The surface covered by this antibody Fv was a mostly helical patch on the acyl carrier protein of Mycolicibacterium fluoranthenivorans, where leucines, a methionine and a histidine lay among polar and charged residues. Every structure and every effect on binding described here was computed, and none was measured.

Target sequence: MSDTVKGMTATREEVLLAVRELIAERLEIPLAEVPPEAPLFELSGMDSLKLMHGMLLVEQRFGVTVDTNKAITVQTVQDLADLLLSSMEDN

Starting design: VH: QVQLQQSGAELMKPGASVKISCKATGYTFTDHDMEWVKQRPGHGLEWIGEIDPEDGDTHYNEKFKGKATFTADKSSNTAYMQLSSLTSEDSAVYYCARLDLGNGISLDYWGQGTSVTVSS VL: DIKMTQSPSSMYASLGERVTITCKASQDIFFFVNWFQQKPGKSPKTLIYRSKLLADGVPSRFSGSGSGQDYSLTISSLEYEDMGIYYCLQLFSYPLTFGSGTKLEIK

This is the structural model for those sequences.
Amino acid sequence: MSDTVKGMTATREEVLLAVRELIAERLEIPLAEVPPEAPLFELSGMDSLKLMHGMLLVEQRFGVTVDTNKAITVQTVQDLADLLLSSMEDN
Amino acid sequence: QVQLQQSGAELMKPGASVKISCKATGYTFTDHDMEWVKQRPGHGLEWIGEIDPEDGDTHYNEKFKGKATFTADKSSNTAYMQLSSLTSEDSAVYYCARLDLGNGISLDYWGQGTSVTVSS
Amino acid sequence: DIKMTQSPSSMYASLGERVTITCKASQDIFFFVNWFQQKPGKSPKTLIYRSKLLADGVPSRFSGSGSGQDYSLTISSLEYEDMGIYYCLQLFSYPLTFGSGTKLEIK
């Protein structure tokens, strides 16, 4: 992502796409197999380590830090994207 | 004040089994996976595997499948590793270590180690 | 499995010297590296996580760097208390794997 994304409010759609792309890449599966409604632990090849890698890489891309107490409530791909959006708005 | 207190040294005969404990204090036991690590002189550190104490889910290094078995007891905040069918190659110091996922993924606290000696 | 090739296996250095220890991973591990110090008779102590972040209480003379497959630990000015064995660990993929260790001895 360019520097302009870090200095601008990213749309919900942009954040969701970025999250889906990072997860798909980490799991080595097609983007189409990472729909927004998918439960994170039902994605093919997902485990706790890969999920935390994904979260940390997304935080790095968007320059935010996610509250770990809120992170434990994340169940779906969309939930993760929404958590990141709320963390970006708090910046 | 996170502490991981391991059980004491064990002197074992070949073919026996041993169970090593790792009692956690100073944090919420179920919030962190527990890692197990083997150290033999001249062989460095080897990751044996891990257990999630919340649901009992495990990951084993394939090298140790059938050798090591992990359990956790939430009521006593204690993780366990059982080593079966002991041989002299199992003589080592064994560590538990806490996995912290929330700060960039680290083994942030280590137990003091448990020496297992298998007489040949 | 990801292999961590650590070098050197041992070294002698003088007080005040700059010391660098390296680990090369067999694939990209995206900064998910810990560095540990193990003093004689003690359990390992975490120095660095996520390639370059200092763990709490670790002196600022320790630093980590690297990217992709290539990572290093640097001690900017060696002190007597830094004697021990140093290990890297990748935490990117199961099974977690350590480097073979570097024994640091002081002349």
């Amino acid at each position: 992502m360019s520097d302009t994304v870090k200095g601008m409010t990213a749309t919900r759609e942009e954040v969701l796409l970025a999250v889906r792309e990072l997860i798909a890449e980490r799991l080595e599966i097609p983007l189409a197999e990472v729909p927004p409604e998918a439960p994170l632990f039902e994605l093919s090849g997902m485990d706790s380590l890969k999920l935390m890698h994904g979260m940390l890489l997304v935080e790095q891309r968007f320059g935010v830090t996610v509250d770990t107490n809120k992170a434990i409530t994340v169940q779906t791909v969309q939930d993760l994207a929404d958590l990141l959006l709320s963390s970006m708005e708090d910046n | 004040q996170v502490q991981l207190q391991q059980s004491g040294a064990e002197l074992m005969k070949p073919g026996a089994s041993v169970k090593i404990s790792c009692k956690a204090t100073g944090y919420t036991f179920t919030d962190h996976d527990m890692e197990w690590v083997k150290q033999r002189p001249g062989h460095g550190l080897e990751w044996i595997g891990e257990i999630d104490p919340e649901d009992g889910d495990t990951h084993y290094n394939e090298k140790f499948k059938g050798k090591a078995t992990f359990t956790a007891d939430k009521s006593s905040n204690t993780a366990y590793m059982q080593l079966s069918s002991l041989t002299s190659e199992d003589s080592a110091v064994y560590y538990c270590a806490r996995l912290d996922l929330g700060n960039g993924i680290s083994l942030d606290y280590w137990g003091q180690g448990t020496s297992v000696t298998v007489s040949s | 499995d990801i292999k961590m090739t650590q070098s050197p296996s041992s070294m002698y250095a003088s007080l005040g010297e700059r010391v660098t220890i390296t680990c090369k991973a067999s694939q990209d591990i995206f900064f998910f590296v810990n560095w540990f110090q193990q003093k004689p008779g003690k359990s390992p102590k975490t120095l660095i996580y996520r390639s370059k972040l200092l763990a709490d209480g670790v002196p600022s003379r320790f630093s980590g760097s690297g990217s992709g497959q290539d990572y290093s630990l640097t001690i900017s000015s060696l002190e007597y208390e830094d004697m021990g064995i140093y290990y890297c660990l990748q935490l990117f993929s199961y099974p977690l794997t350590f480097g073979s260790g570097t024994k640091l001895e002081i002349k």

Numbering is sequential along each chain and follows no antibody scheme. Residues labelled heavy-chain or light-chain belong to the binder, and the others to the target.

At the start, two CDR-H3 residues met the patch: heavy-chain Ile105 lay against target Leu49, Met52, His53 and Leu56, and heavy-chain Leu101 against Met52. In CDR-L1, light-chain Phe32 covered His53, Leu56 and Leu57. In CDR-L2, light-chain Arg50 hydrogen-bonded to Gln60 and the backbone of Leu56, while CDR-L3 reached Arg26, Leu49 and His53.

The first mutant combined light-chain V33I in CDR-L1 with light-chain Y94R in CDR-L3, and was a far better predicted binder. Position 33 made no steady target contact with either side chain. At position 94, tyrosine had only rested on target Leu49, whereas arginine kept that packing and added a salt bridge to Asp47, despite the like charge of Lys50 nearby. The bridge was the likelier source of the gain, though the mutations were not separated. Both were carried forward in the running best.

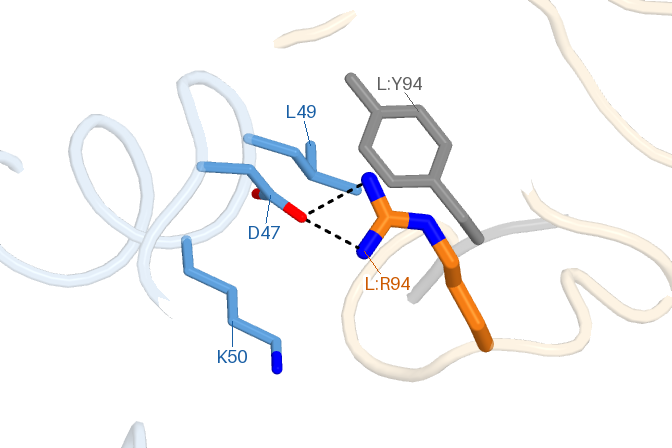
Light-chain Y94R beside target Asp47, Leu49 and Lys50, with the old side chain gray, the new one orange and target residues blue. Only one of the repeated predictions is pictured each time, with dashes for its possible hydrogen bonds; only those that persist from model to model count as bonds in the text.

Light-chain F30N, in CDR-L1, left predicted binding about the same and was not kept. Asparagine lay against target Leu57 as phenylalanine had, suggesting that this contact did not require a large aromatic ring.

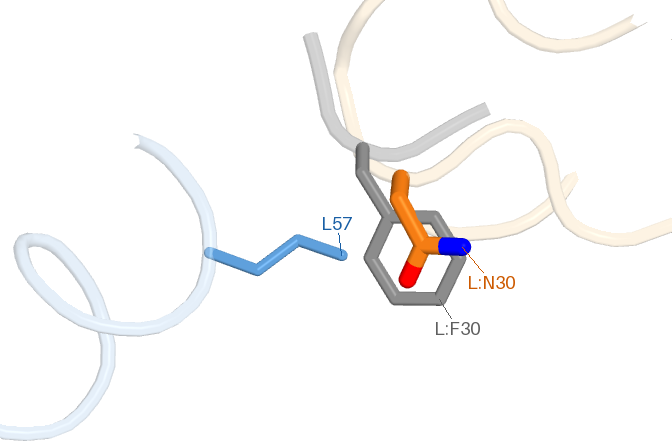
Light-chain F30N beside target Leu57.

With light-chain R94N, predicted binding was weaker. The short, neutral asparagine held neither the salt bridge to target Asp47 nor the packing on Leu49. This single mutation showed that the arginine contributed in the model, probably through both its reach and its charge, and it was retained.

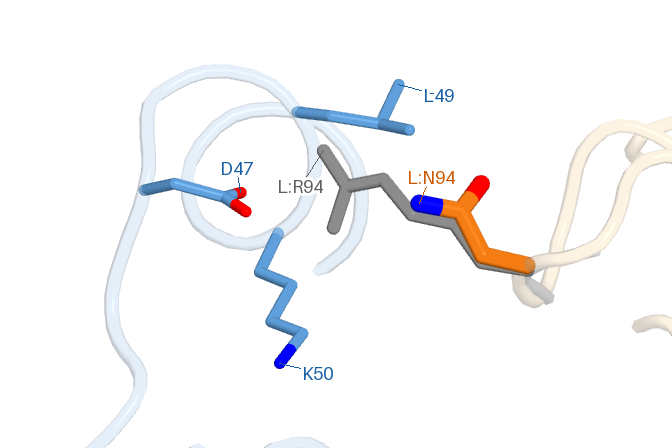
Light-chain R94N with target Asp47, Leu49 and Lys50.

The light-chain F92I mutant, altered in CDR-L3, was about as likely to bind as the running best, by the model. Isoleucine still packed against target Arg26 and His53 and kept the backbone hydrogen bond to Arg26, although the one to His53 was lost. A branched hydrophobic side chain seemed an adequate substitute for the ring, but with nothing gained, phenylalanine stayed.

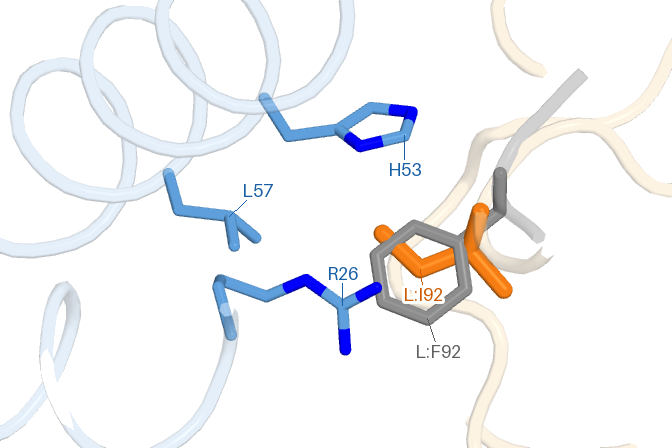
Light-chain F92I with target Arg26, His53 and Leu57.

Pairing light-chain F30L with light-chain L91E, in CDR-L3, gave a far poorer predicted binder. Leucine at position 30 still met target Leu57, and position 91 kept its backbone hydrogen bond to His53, but neighbouring light-chain Phe92 lost its packing on His53. A glutamate without a charged partner may have been costly to accommodate, although the pair left the blame unassigned. Both mutations were dropped.

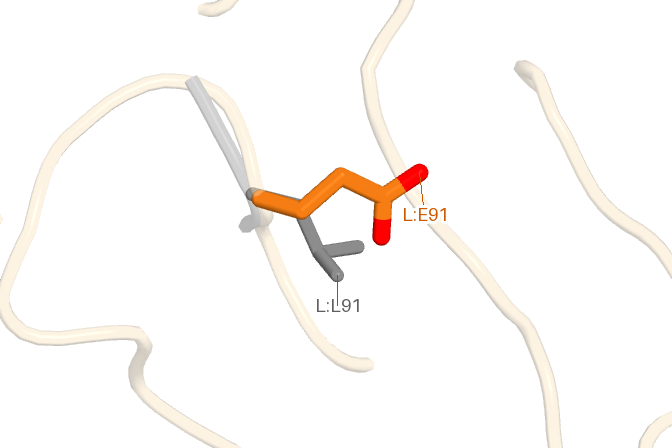
Light-chain L91E, with no target residue close enough to be drawn.

Light-chain R94D was expected to hurt and was rejected. The salt bridge and the packing on target Leu49 both disappeared, and a negative charge now sat near Asp47. Together with the asparagine result, this suggested that the site suited a long, positive side chain.

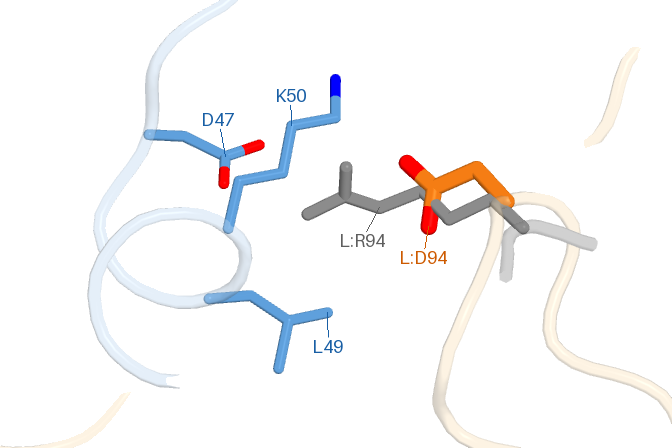
Light-chain R94D near target Asp47, Leu49 and Lys50.

A mutant carrying light-chain F32S and light-chain R50Y was predicted to bind much more weakly. Serine offered a hydrogen bond to target His53 in place of the ring's broad contact with His53, Leu56 and Leu57. Tyrosine stayed against Leu56 and hydrogen-bonded to Gln60, but lacked the arginine's bond to the Leu56 backbone. The new polar contacts apparently could not make up for the losses, and neither mutation was kept.

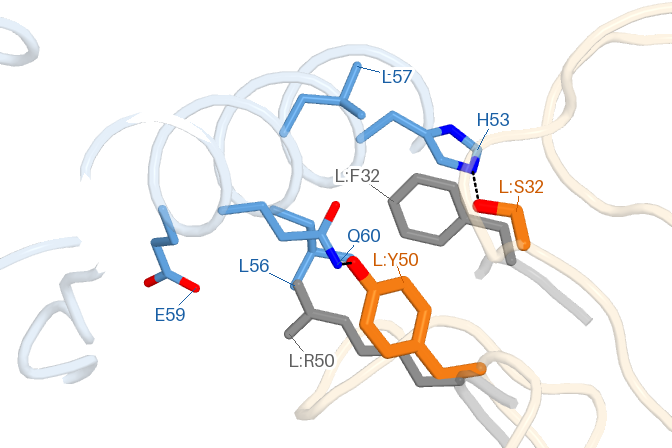
Light-chain R50Y and F32S with target His53, Leu56, Leu57, Glu59 and Gln60.

Heavy-chain L101F made no appreciable difference to predicted binding. In the running best, the leucine lay on target Ser48 and Leu49, and phenylalanine extended that contact to Met52. Touching more of the surface was evidently not enough to help here, so leucine remained.

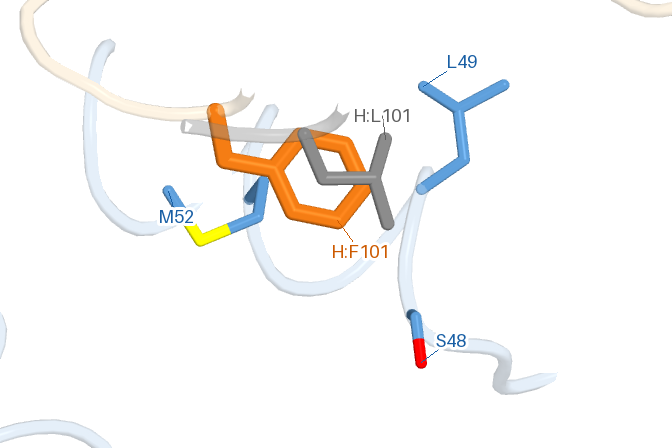
Heavy-chain L101F beside target Ser48, Leu49 and Met52.

Heavy-chain I105M together with light-chain R50N made the Fv far less likely to bind, by the model. Methionine kept target Leu49 and His53 but gave up the isoleucine's contacts with Met52 and Leu56. Asparagine made no steady contact where arginine had engaged Leu56. Both mutations thus withdrew from the same hydrophobic residue, a plausible cause that could not be pinned on either alone. The pair was discarded.

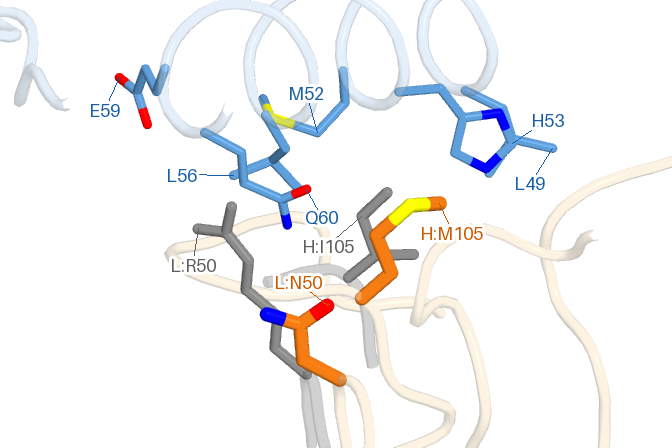
Heavy-chain I105M and light-chain R50N with target Leu49, Met52, His53, Leu56, Glu59 and Gln60.

Light-chain S93R, in CDR-L3, gave stronger predicted binding. Serine had only grazed target Arg26, while arginine reached Glu28 and formed a salt bridge. That attraction appeared to outweigh the like charge of Arg26 close by. This mutant became the running best, with adjacent arginines paired to separate acidic loop residues of the target.

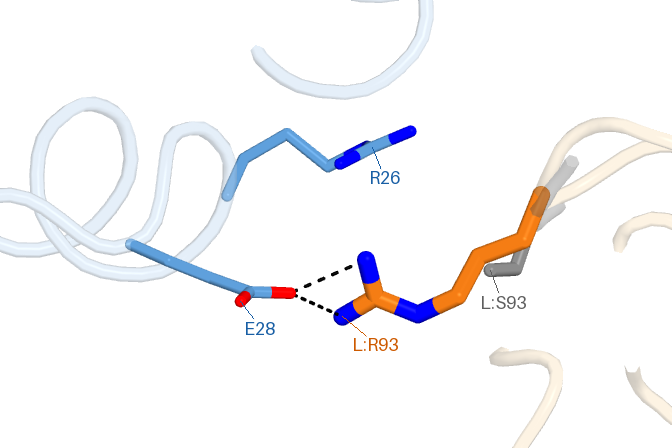
Light-chain S93R near target Arg26 and Glu28.

The combination of light-chain R50F and light-chain F92M was expected to hurt badly and was set aside. Methionine preserved the contacts of position 92 with target Arg26 and His53. Phenylalanine at position 50 lay on Leu56 and Gln60 but could not hydrogen-bond to the Leu56 backbone, and light-chain Phe31 lost its packing on Gln60. The contact changes pointed toward position 50 without proving it responsible.

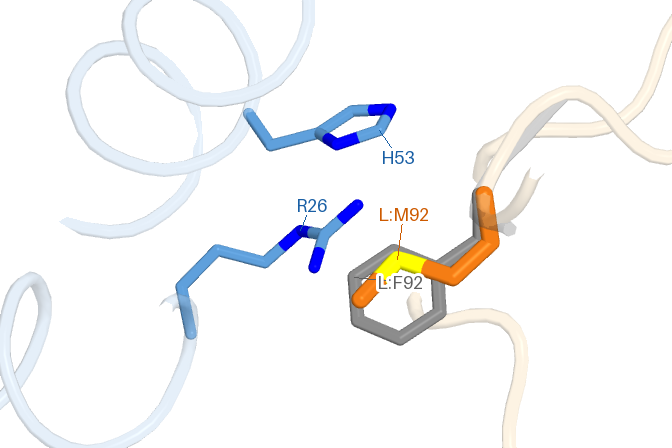
Light-chain F92M with target Arg26 and His53.

With heavy-chain N103S in CDR-H3 and light-chain L91M, predicted binding was essentially unchanged. The asparagine had merely brushed target Leu56 and Thr68, so serine lost little by making no steady contact. Methionine kept the hydrogen bond to His53, which came from the binder's backbone and did not directly involve the side chain. The running best stood.

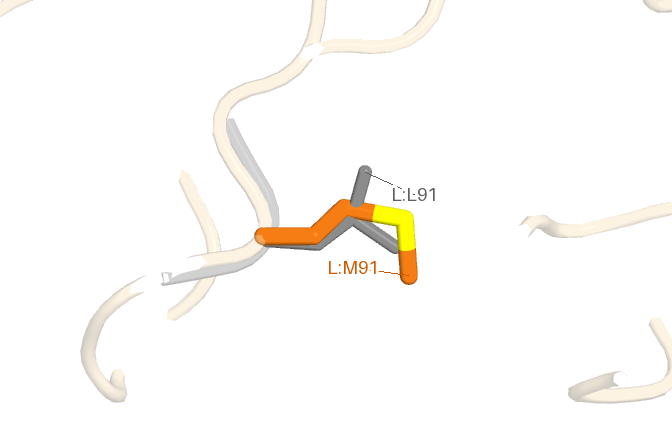
Light-chain L91M, with no target residue near enough to be shown.

Light-chain F31M in CDR-L1, made alongside light-chain F92Y, produced a better predicted binder, and both mutations entered the running best. Methionine only skimmed target Gln60, where phenylalanine had packed. Tyrosine kept the backbone hydrogen bond to Arg26 and the packing on Arg26 and His53. Meanwhile, light-chain Arg50 lost its hydrogen bond and packing with Leu56, so those contacts were apparently dispensable in this setting. The contacts did not explain the gain, and neither mutation could be credited alone.

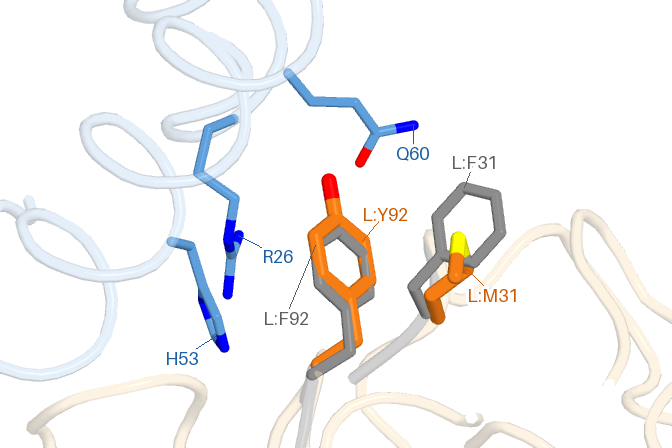
Light-chain F92Y and F31M with target Arg26, His53 and Gln60.

The mutant with light-chain R93H and light-chain R94Y was predicted to bind more weakly. Histidine made only glancing contact with target Arg26 and Glu28, and tyrosine kept Leu49 without pairing with Asp47. Because the packing survived while both salt bridges vanished, charge pairing seemed the important loss. Both arginines stayed.

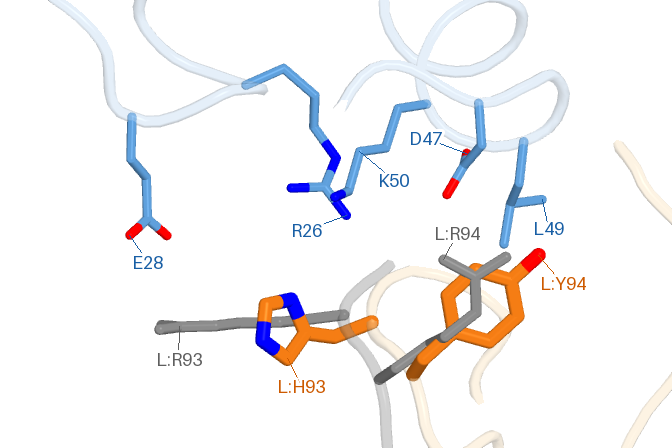
Light-chain R94Y and R93H with target Arg26, Glu28, Asp47, Leu49 and Lys50.

Heavy-chain L101G plus light-chain R93N was a poorer predicted binder and was not carried forward. Glycine, having no side chain, gave up the packing on target Ser48, Leu49 and Met52 and scarcely reached Met52 and Leu56. Asparagine exchanged the Glu28 salt bridge for a hydrogen bond to Arg26. Either loss could have accounted for the result.

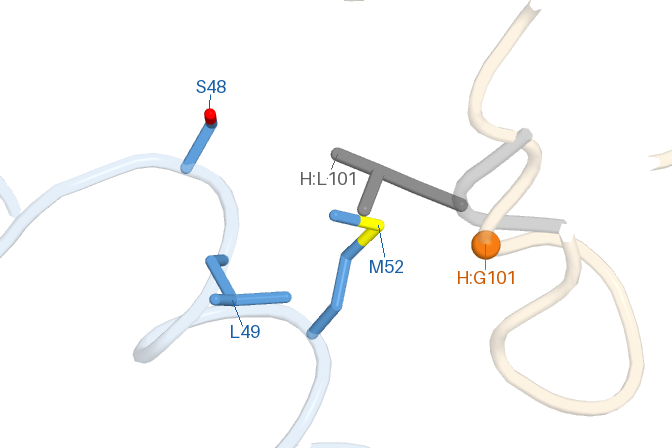
Heavy-chain L101G beside target Ser48, Leu49 and Met52.

Light-chain Y92R was less likely to bind, by the model. The backbone hydrogen bond to target Arg26 persisted, but packing on Arg26 and His53 was lost, and the new positive charge lay close to Arg26. Unlike the arginines at light-chain positions 93 and 94, this one found no acidic partner, which probably left the repulsion uncompensated. Tyrosine was retained.

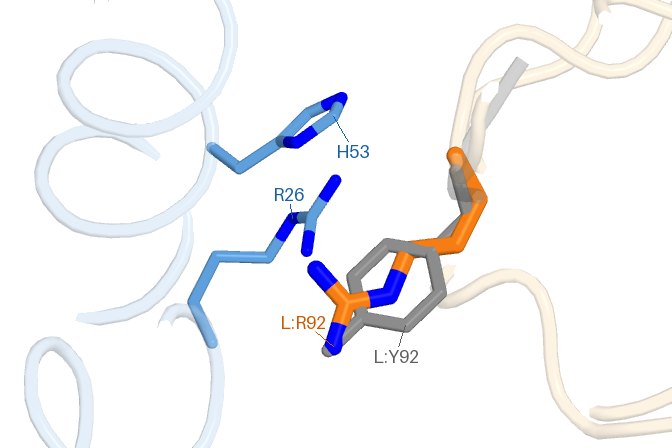
Light-chain Y92R near target Arg26 and His53.

Light-chain F32M weakened predicted binding and was dropped. Methionine covered target His53 and Leu56 but missed Leu57. Elsewhere, light-chain Arg50 regained packing on Leu56 and light-chain Tyr92 gained a backbone hydrogen bond to His53, yet these did not compensate. The broad, rigid ring seemed better suited to spanning this stretch of helix.

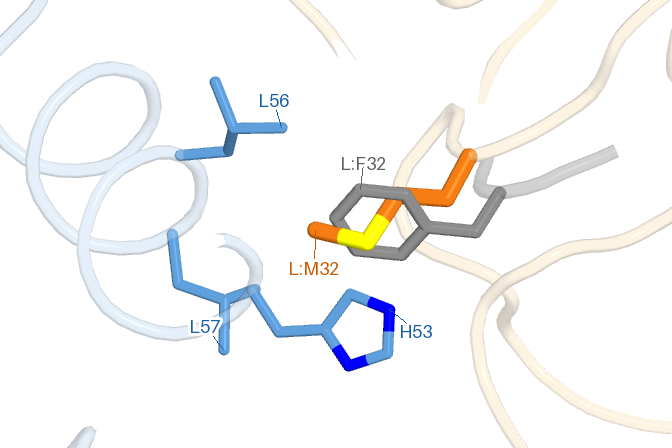
Light-chain F32M with target His53, Leu56 and Leu57.

Light-chain Y92H was a far poorer predicted binder and was rejected. Tyrosine had rested against target Arg26 and His53, but the histidine mutant could not be placed on the target with confidence, so no contacts were available to explain the drop.

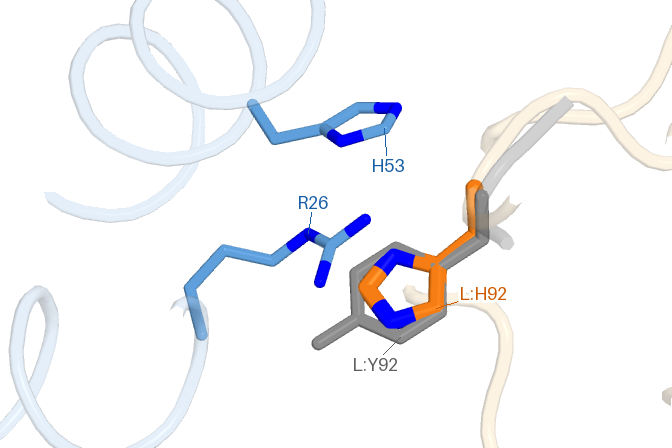
Light-chain Y92H, laid onto the earlier design's pose, with target Arg26 and His53.

The overall best design carried light-chain F31M, V33I, F92Y, S93R and Y94R, with the heavy chain unchanged. It was a far better predicted binder than the start, and its interface was modelled with moderate confidence.

Final design: VH: QVQLQQSGAELMKPGASVKISCKATGYTFTDHDMEWVKQRPGHGLEWIGEIDPEDGDTHYNEKFKGKATFTADKSSNTAYMQLSSLTSEDSAVYYCARLDLGNGISLDYWGQGTSVTVSS VL: DIKMTQSPSSMYASLGERVTITCKASQDIFMFINWFQQKPGKSPKTLIYRSKLLADGVPSRFSGSGSGQDYSLTISSLEYEDMGIYYCLQLYRRPLTFGSGTKLEIK

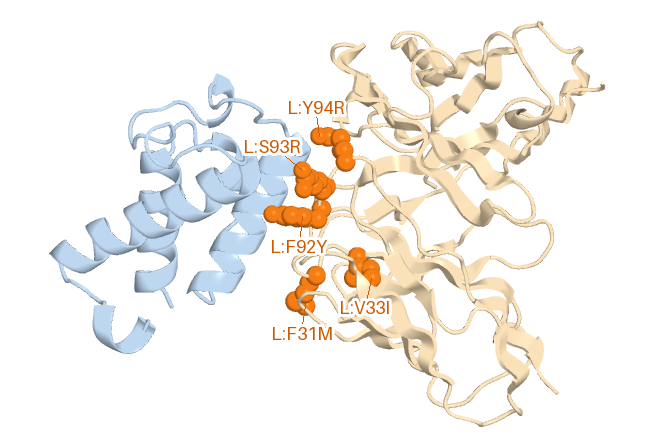
The whole final complex, with the target pale blue, the binder pale orange and the side chains that differ from the start as orange spheres.

For this target, the predictions favored hydrophobic cover over the helical patch, together with salt bridges to the acidic loop residues. The cover came from heavy-chain Leu101 and Ile105 over target Ser48, Leu49, Met52, His53 and Leu56, and from the ring of light-chain Phe32 across His53, Leu56 and Leu57. The bridges came from long, positive side chains at light-chain positions 93 and 94, reaching Glu28 and Asp47. Light-chain position 92 suited a side chain that packed on Arg26 and His53: tyrosine in the best design, with phenylalanine and isoleucine comparable to each other earlier. Light-chain Arg50, finally hydrogen-bonded to Gln60, looked worth keeping, although it was only ever replaced alongside another mutation.

The predictions tolerated asparagine at light-chain position 30, methionine at light-chain position 91 and phenylalanine at heavy-chain position 101. They disfavored short neutral or acidic residues at light-chain position 94, arginine or histidine at light-chain position 92, and loss of the ring at light-chain position 32. On the less certain evidence of paired mutations, they also argued against glutamate at light-chain position 91 and against thinning the hydrophobic contacts of CDR-H3.